The target is a carboxymuconolactone decarboxylase family protein from Sphingobium, possibly a single domain of it.

Target sequence: MHTQLNWMDAQPAAAKAMMALEGAVLKGAIEKPLAELVRMRVSQMNGCAFCMDMHSHDMIKAGENPQRIFVLSGWRDSPVFSGRERAALAWAEAMTSLASGHPDAAAHEALDAHFTDAEKVELTLLIVTINGWNRFGVGFGMVHPLRN

The site is mostly helical. On the target, M8, A15, M19, L26, F50, M54 and W133 offer nonpolar surface, with D9, K16, K27, K32, D53 and D58 supplying charges. Loops contribute N6 near one end of the chain and V143 through R147 near the other.

Starting binder, a 93-residue minibinder: HLLLEGLSKEELKEFKKFARKFVKFIREIIEKNKDEDGFKFMEEAADEFEEFLDDDDDAEDVSDEFELFQFGVRFFLYDLLYRFQQRLKEKNQ

The binder meets this site with its second helix, the loop just before it, and its third helix. Every structure and outcome here comes from computation, and none from measurement. Each design makes a pair of substitutions in the parent, the best design up to that point, so their separate effects can only be inferred.

## Design 1: D64→T/Y78→D

In the binder's third helix, D64 lies against the target's L26 and forms a salt bridge with K27. Y78 contacts the target's F50, M54 and P145 and hydrogen-bonds to R147.

The predicted binding of this variant is stronger than that of the starting binder, and it becomes the parent. T64 gives up the salt bridge but rests against L26 and K27. D78 keeps F50 and P145 and forms a salt bridge with R147, which may outweigh its closeness to the target's negative D53.

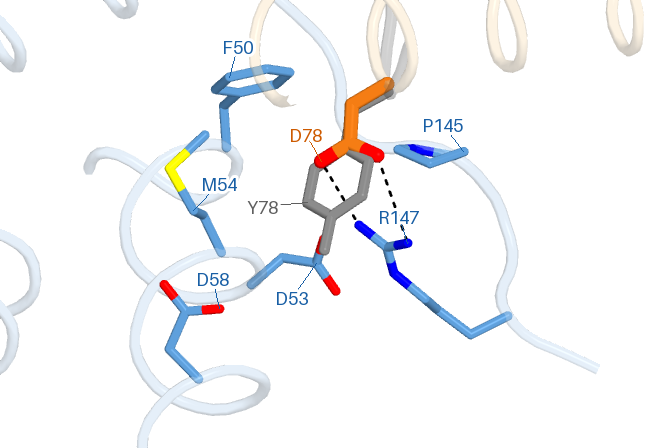
Y78→D near the target's F50, D53, P145 and R147, with the old side chain gray, the new one orange and target residues blue. These views use one predicted model apiece and draw its polar contacts as dashes; the description keeps to bonds found in a majority of the models.

## Design 2: G38→L/L68→N

The binder's loop residue G38 grazes the target's N6 and D9, while L68, in the third helix, covers M19, E22 and G23.

G38→L/L68→N renders the binder far less potent in the prediction, so the parent stays. L38 adds no real contact. N68 still meets M19 and G23 and hydrogen-bonds to the M19 backbone, but binder F71 loses M19. A polar amide probably suits this patch less than leucine, though replacing glycine may also strain the loop.

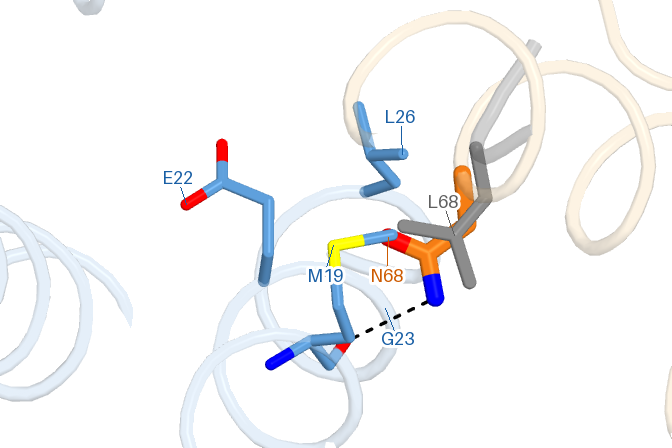
L68→N beside the target's M19, E22, G23 and L26.

## Design 3: F41→E/F71→M

F41, in the binder's second helix, sits against the target's M8, A15 and M19. F71, in the third, touches M19, E22 and W133.

With F41→E/F71→M, the binder is predicted to hold the target less firmly, and the pair is dropped. M71 keeps the ring's partners, whereas E41 loses its nonpolar contacts and brings a negative charge near the target's D9. Position 41 is therefore the likelier cause.

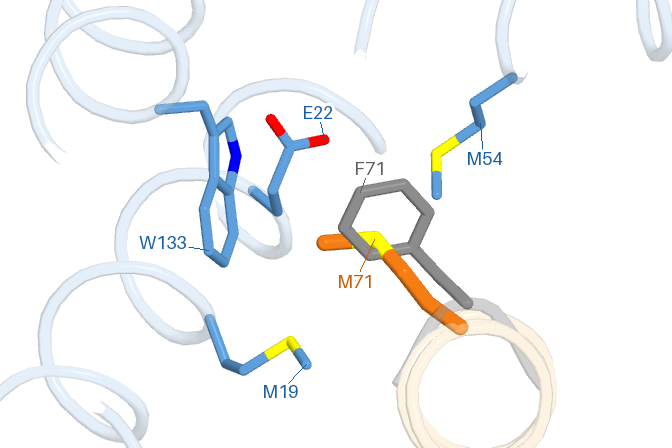
F71→M among the target's M19, E22, M54 and W133.

## Design 4: E67→Q/F71→V

The binder's E67 leans on the target's L26 and pairs with K32. One helical turn away, F71 meets M19, E22 and W133.

Here the computed binding is about on par with that of the parent, which is retained. Q67 only brushes L26 and K32, and V71 keeps just M19. Neither the salt bridge nor the large ring seems essential, although a new backbone hydrogen bond from binder F39 to target D9 may compensate.

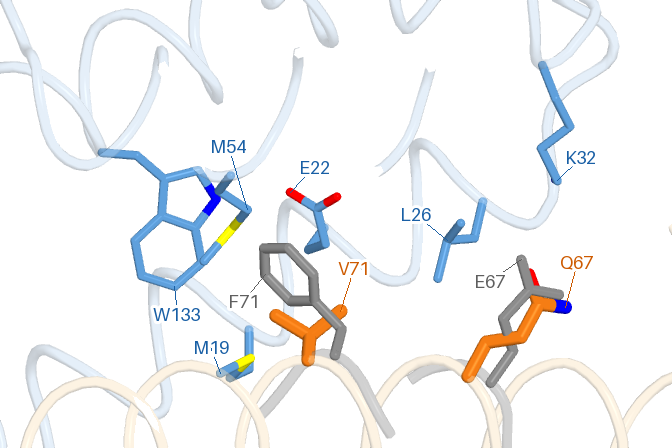
F71→V and E67→Q with the target's M19, L26, K32 and W133.

## Design 5: F41→M/Q85→A

The binder's F41 contacts the target's M8, A15 and M19. Late in the third helix, Q85 lies along P145 and L146 and hydrogen-bonds to the L146 backbone.

This pair makes the binder far less potent in the model and is discarded. The complex cannot be placed reliably, so there are no new contacts to read. Methionine lacks the ring's rigid face and alanine cannot make a side-chain hydrogen bond, so two separate anchors may weaken together.

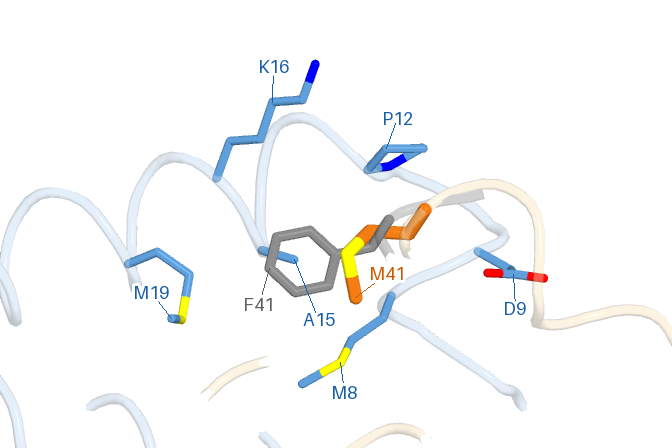
F41→M near the target's M8, P12, A15 and M19.

## Design 6: R83→M/E90→D

Both positions are in the binder's third helix. R83 just reaches the target's N6, and E90 has no consistent partner on the target.

With these substitutions, the expected hold on the target is much looser, and the parent stands. No dependable bound structure emerges, and the sparse original contacts do not explain the loss. Aspartate favors helices less than glutamate does, so an effect on the binder's own structure is possible.

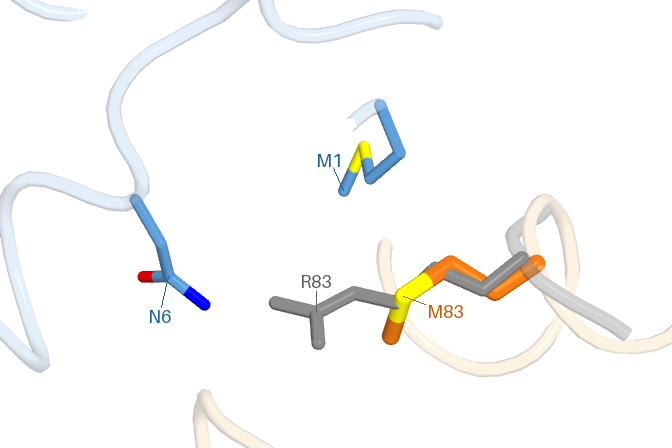
R83→M near the target's M1 and N6.

## Design 7: F39→A/F75→M

F39, in the binder's second helix, skims the target's D9. F75, in the third, is surrounded by M8, F50, M54, W133 and M142.

This variant's modelled binding is stronger than the parent's, and both substitutions carry forward. M75 touches only M8 and W133, but A39 and binder F41 gain backbone hydrogen bonds to D9, G38 gains one to N6, and F41 reaches P12. Shedding bulk may let the start of the second helix settle against the target.

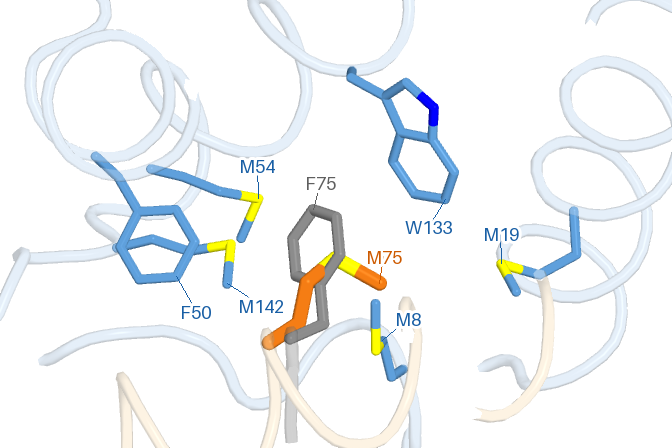
F75→M among the target's M8, F50, M54, W133 and M142.

## Design 8: E44→M/D56→H

In this parent, E44 of the binder's second helix makes only glancing contact with the target's P12. D56, in a binder loop, has no lasting target contact.

E44→M/D56→H renders the binder more potent in the prediction, giving a new parent. M44 now rests on P12, while H56 remains unengaged. Methionine plausibly suits the nonpolar proline ring better than a carboxylate, though an indirect contribution from H56 cannot be excluded.

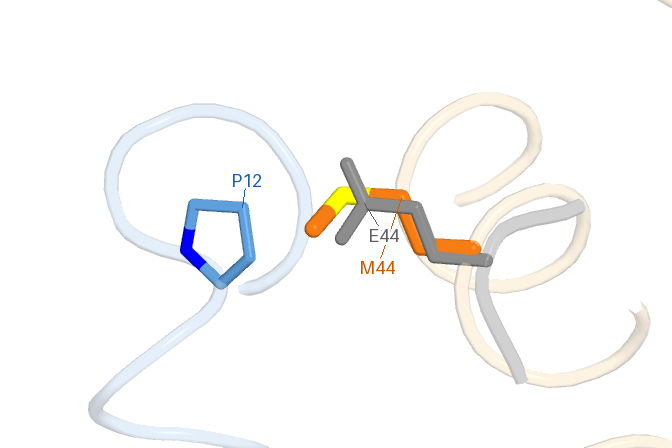
E44→M beside the target's P12.

## Design 9: R74→L/Y82→L

In the binder's third helix, R74 lies across the target's M54, hydrogen-bonds to H57 and forms a salt bridge with D58, despite the nearby positive R147. Y82 lines V143, H144 and P145.

With R74→L/Y82→L, the binder is predicted to hold on far less firmly, and neither change is kept. L74 finds no stable partner, and L82 loses H144. Leucine cannot reproduce arginine's reach and polar bonds, which probably accounts for part of the decline.

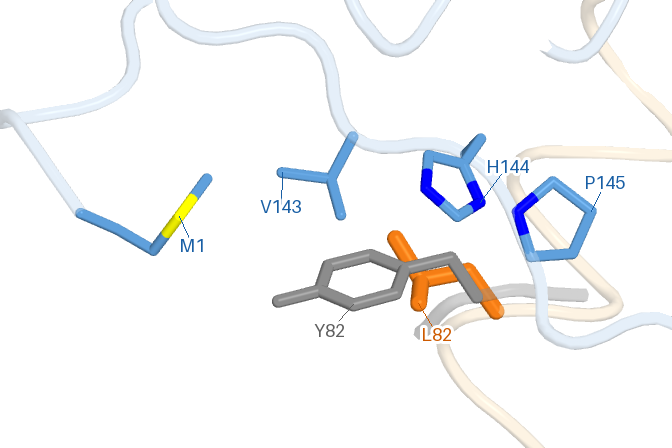
Y82→L against the target's V143, H144 and P145.

## Design 10: E67→P/L81→N

The binder's E67 engages the target's L26 and K32. Farther along the third helix, L81 sits on P145.

The computed binding of this variant is far weaker than the parent's, so it is set aside. Its position on the target is too uncertain to assign contacts. Since glutamine at 67 is tolerated in design 4, proline's disruption of the helix is a likelier culprit than the missing charge. Asparagine may also be a poor partner for P145.

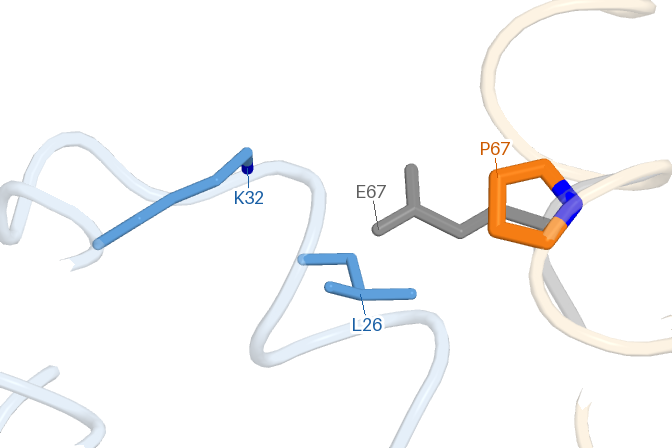
E67→P near the target's L26 and K32.

## Design 11: M75→R/L81→D

The binder's M75 nestles against the target's M8 and W133, and L81 against P145.

These substitutions leave the binder much less potent in the model, and the parent is unchanged. R75 retains only W133, D81 hardly reaches P145 and L146, and binder D78 loses F50. Both changes put charge against nonpolar surface, where the cost of shedding water probably goes unrepaid.

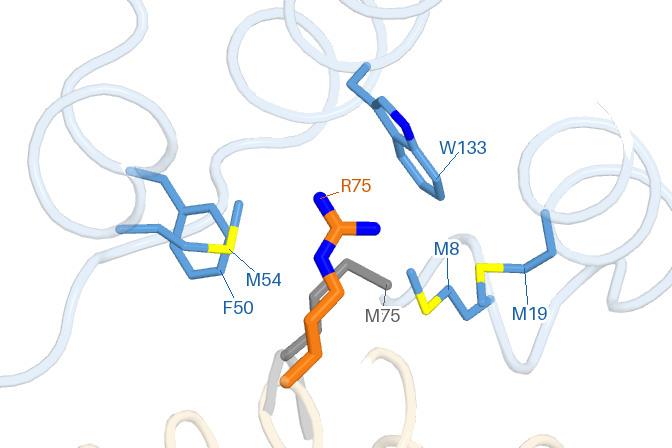
M75→R among the target's M8, F50, M54 and W133.

## Design 12: D37→P/G72→S

D37, in the loop before the binder's second helix, touches the target's N6. G72, in the third helix, is at the edge of contact with M19.

With D37→P/G72→S, the binder is expected to hold the target more firmly, and this becomes the parent. Both new residues keep much the same contacts, so these offer little explanation. Proline may stiffen the loop in a useful shape, and replacing glycine may steady the helix.

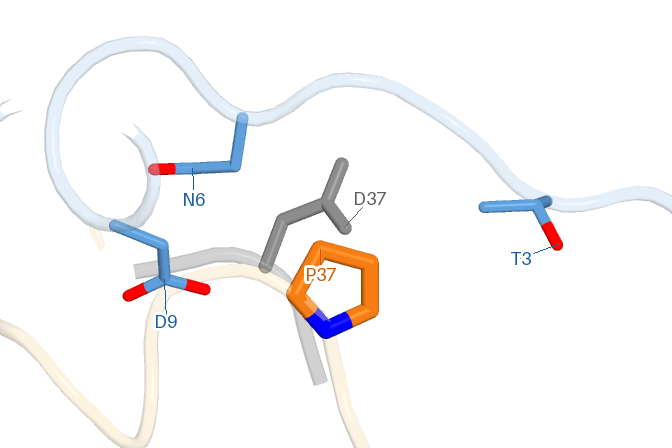
D37→P near the target's T3, N6 and D9.

## Design 13: E67→W/R74→F

The binder's E67 meets the target's L26 and K32, while R74 engages M54, H57 and D58.

Predicted binding for this variant is weaker than for the parent, which remains in place. W67 keeps L26 without the salt bridge, and F74 makes no persistent contact. As with leucine, a nonpolar side chain at 74 seems unable to replace arginine's bonds to H57 and D58.

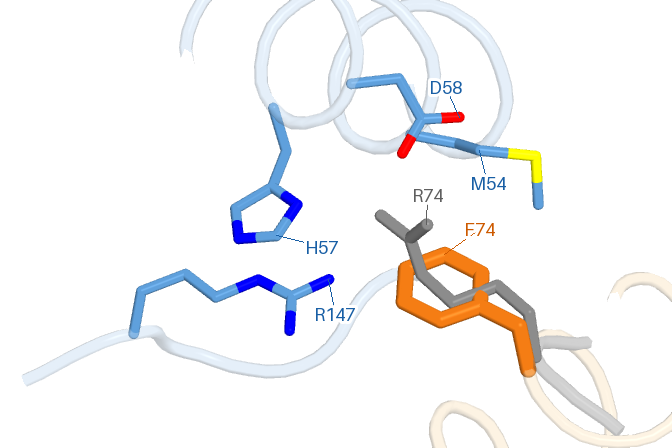
R74→F near the target's M54, H57, D58 and R147.

## Design 14: R74→E/Y82→P

The binder's R74 again starts out bonded to the target's H57 and D58, with Y82 along V143, H144 and P145.

R74→E/Y82→P renders the binder far less potent by prediction, and it goes no further. E74 touches M54 but faces D58 with a like charge. P82 keeps the tyrosine's neighbors, yet binder Q85 loses P145. Charge repulsion and a distorted helix could both contribute.

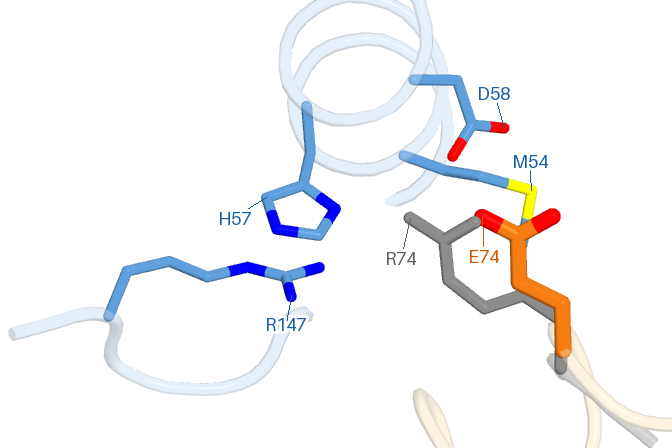
R74→E facing the target's M54, H57, D58 and R147.

## Design 15: L68→K/Y82→I

The binder's L68 now covers the target's E22, G23 and L26, and Y82 follows V143 through P145.

With this pair, the modelled hold is less firm, so the parent is kept. K68 contacts M19 and G23 but forms no salt bridge with E22. I82 keeps the same neighbors, while binder Q85 loses P145 and R74 loses its bond to H57. Lysine may suit the leucine's patch poorly, and isoleucine may not match the ring's broad face.

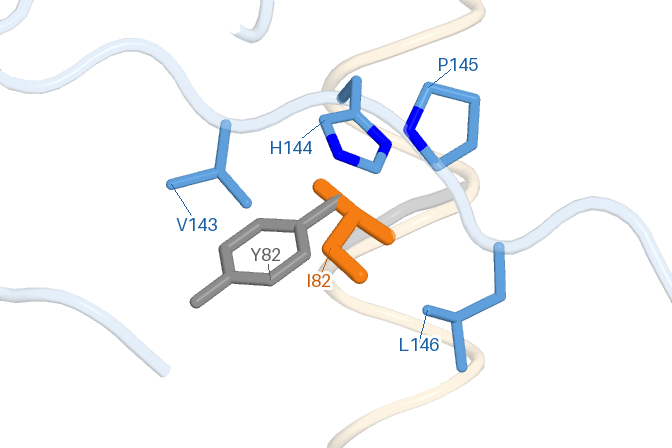
Y82→I alongside the target's V143, H144, P145 and L146.

## Design 16: T64→W/E67→L

The binder's T64 fits against the target's G23, L26 and K27, with E67 beside it at L26 and K32.

This variant's computed binding is far weaker than the parent's, and it is not adopted. W64 keeps L26 and K27 but loses G23, L67 has no regular contact, and the salt bridge from binder D61 to K27 disappears. Tryptophan may be too bulky to let the helices approach closely.

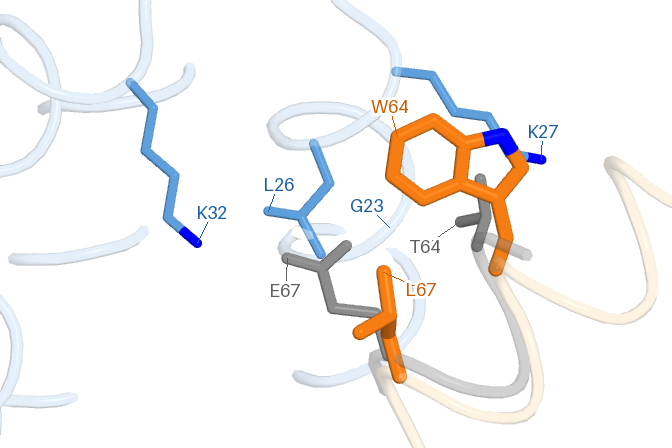
T64→W and E67→L near the target's G23, L26, K27 and K32.

## The resulting binder

Design 12 is the best overall, with a confidently modelled interface and far stronger predicted binding than the start. It carries D37→P/F39→A/E44→M/D56→H/D64→T/G72→S/F75→M/Y78→D.

Final sequence: HLLLEGLSKEELKEFKKFARKFVKFIREIIEKNKDEPGAKFMEMAADEFEEFLDDHDDAEDVSTEFELFQFSVRMFLDDLLYRFQQRLKEKNQ

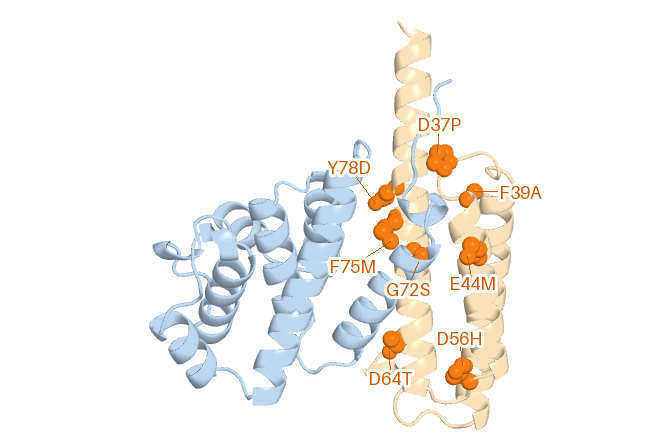
The whole final complex, with the target pale blue, the binder pale orange and side chains that differ from the start as orange spheres.

## What this target asks of a binder

With every substitution tested in a pair, these preferences are inferences. The predictions favor nonpolar binder side chains along the target's exposed nonpolar surface: phenylalanine at 41 against M8, P12 and A15, methionine at 44 on P12, leucine at 68 over G23 and L26, and methionine at 75 against M8 and W133. Position 71 appears to tolerate a smaller nonpolar residue, while 64 favors compact threonine.

Around that surface, they favor binder R74 for the target's H57 and D58, D78 for R147, and L81, Y82 and Q85 along the V143 to L146 loop. Binder residues 37 to 41 do well with proline at 37, glycine at 38 and alanine at 39, their backbone hydrogen-bonding to the target's D9. The salt bridge from binder E67 to K32 looks optional.

The predictions argue against charged or polar replacements at 41, 68, 75 and 81, losing arginine at 74 or tyrosine at 82, great bulk at 64, and proline within the third helix. They also suggest caution at R83, which hydrogen-bonds to the target's Q4 in the final model, and at E90, since sparse contacts do not guarantee that a position is free to change.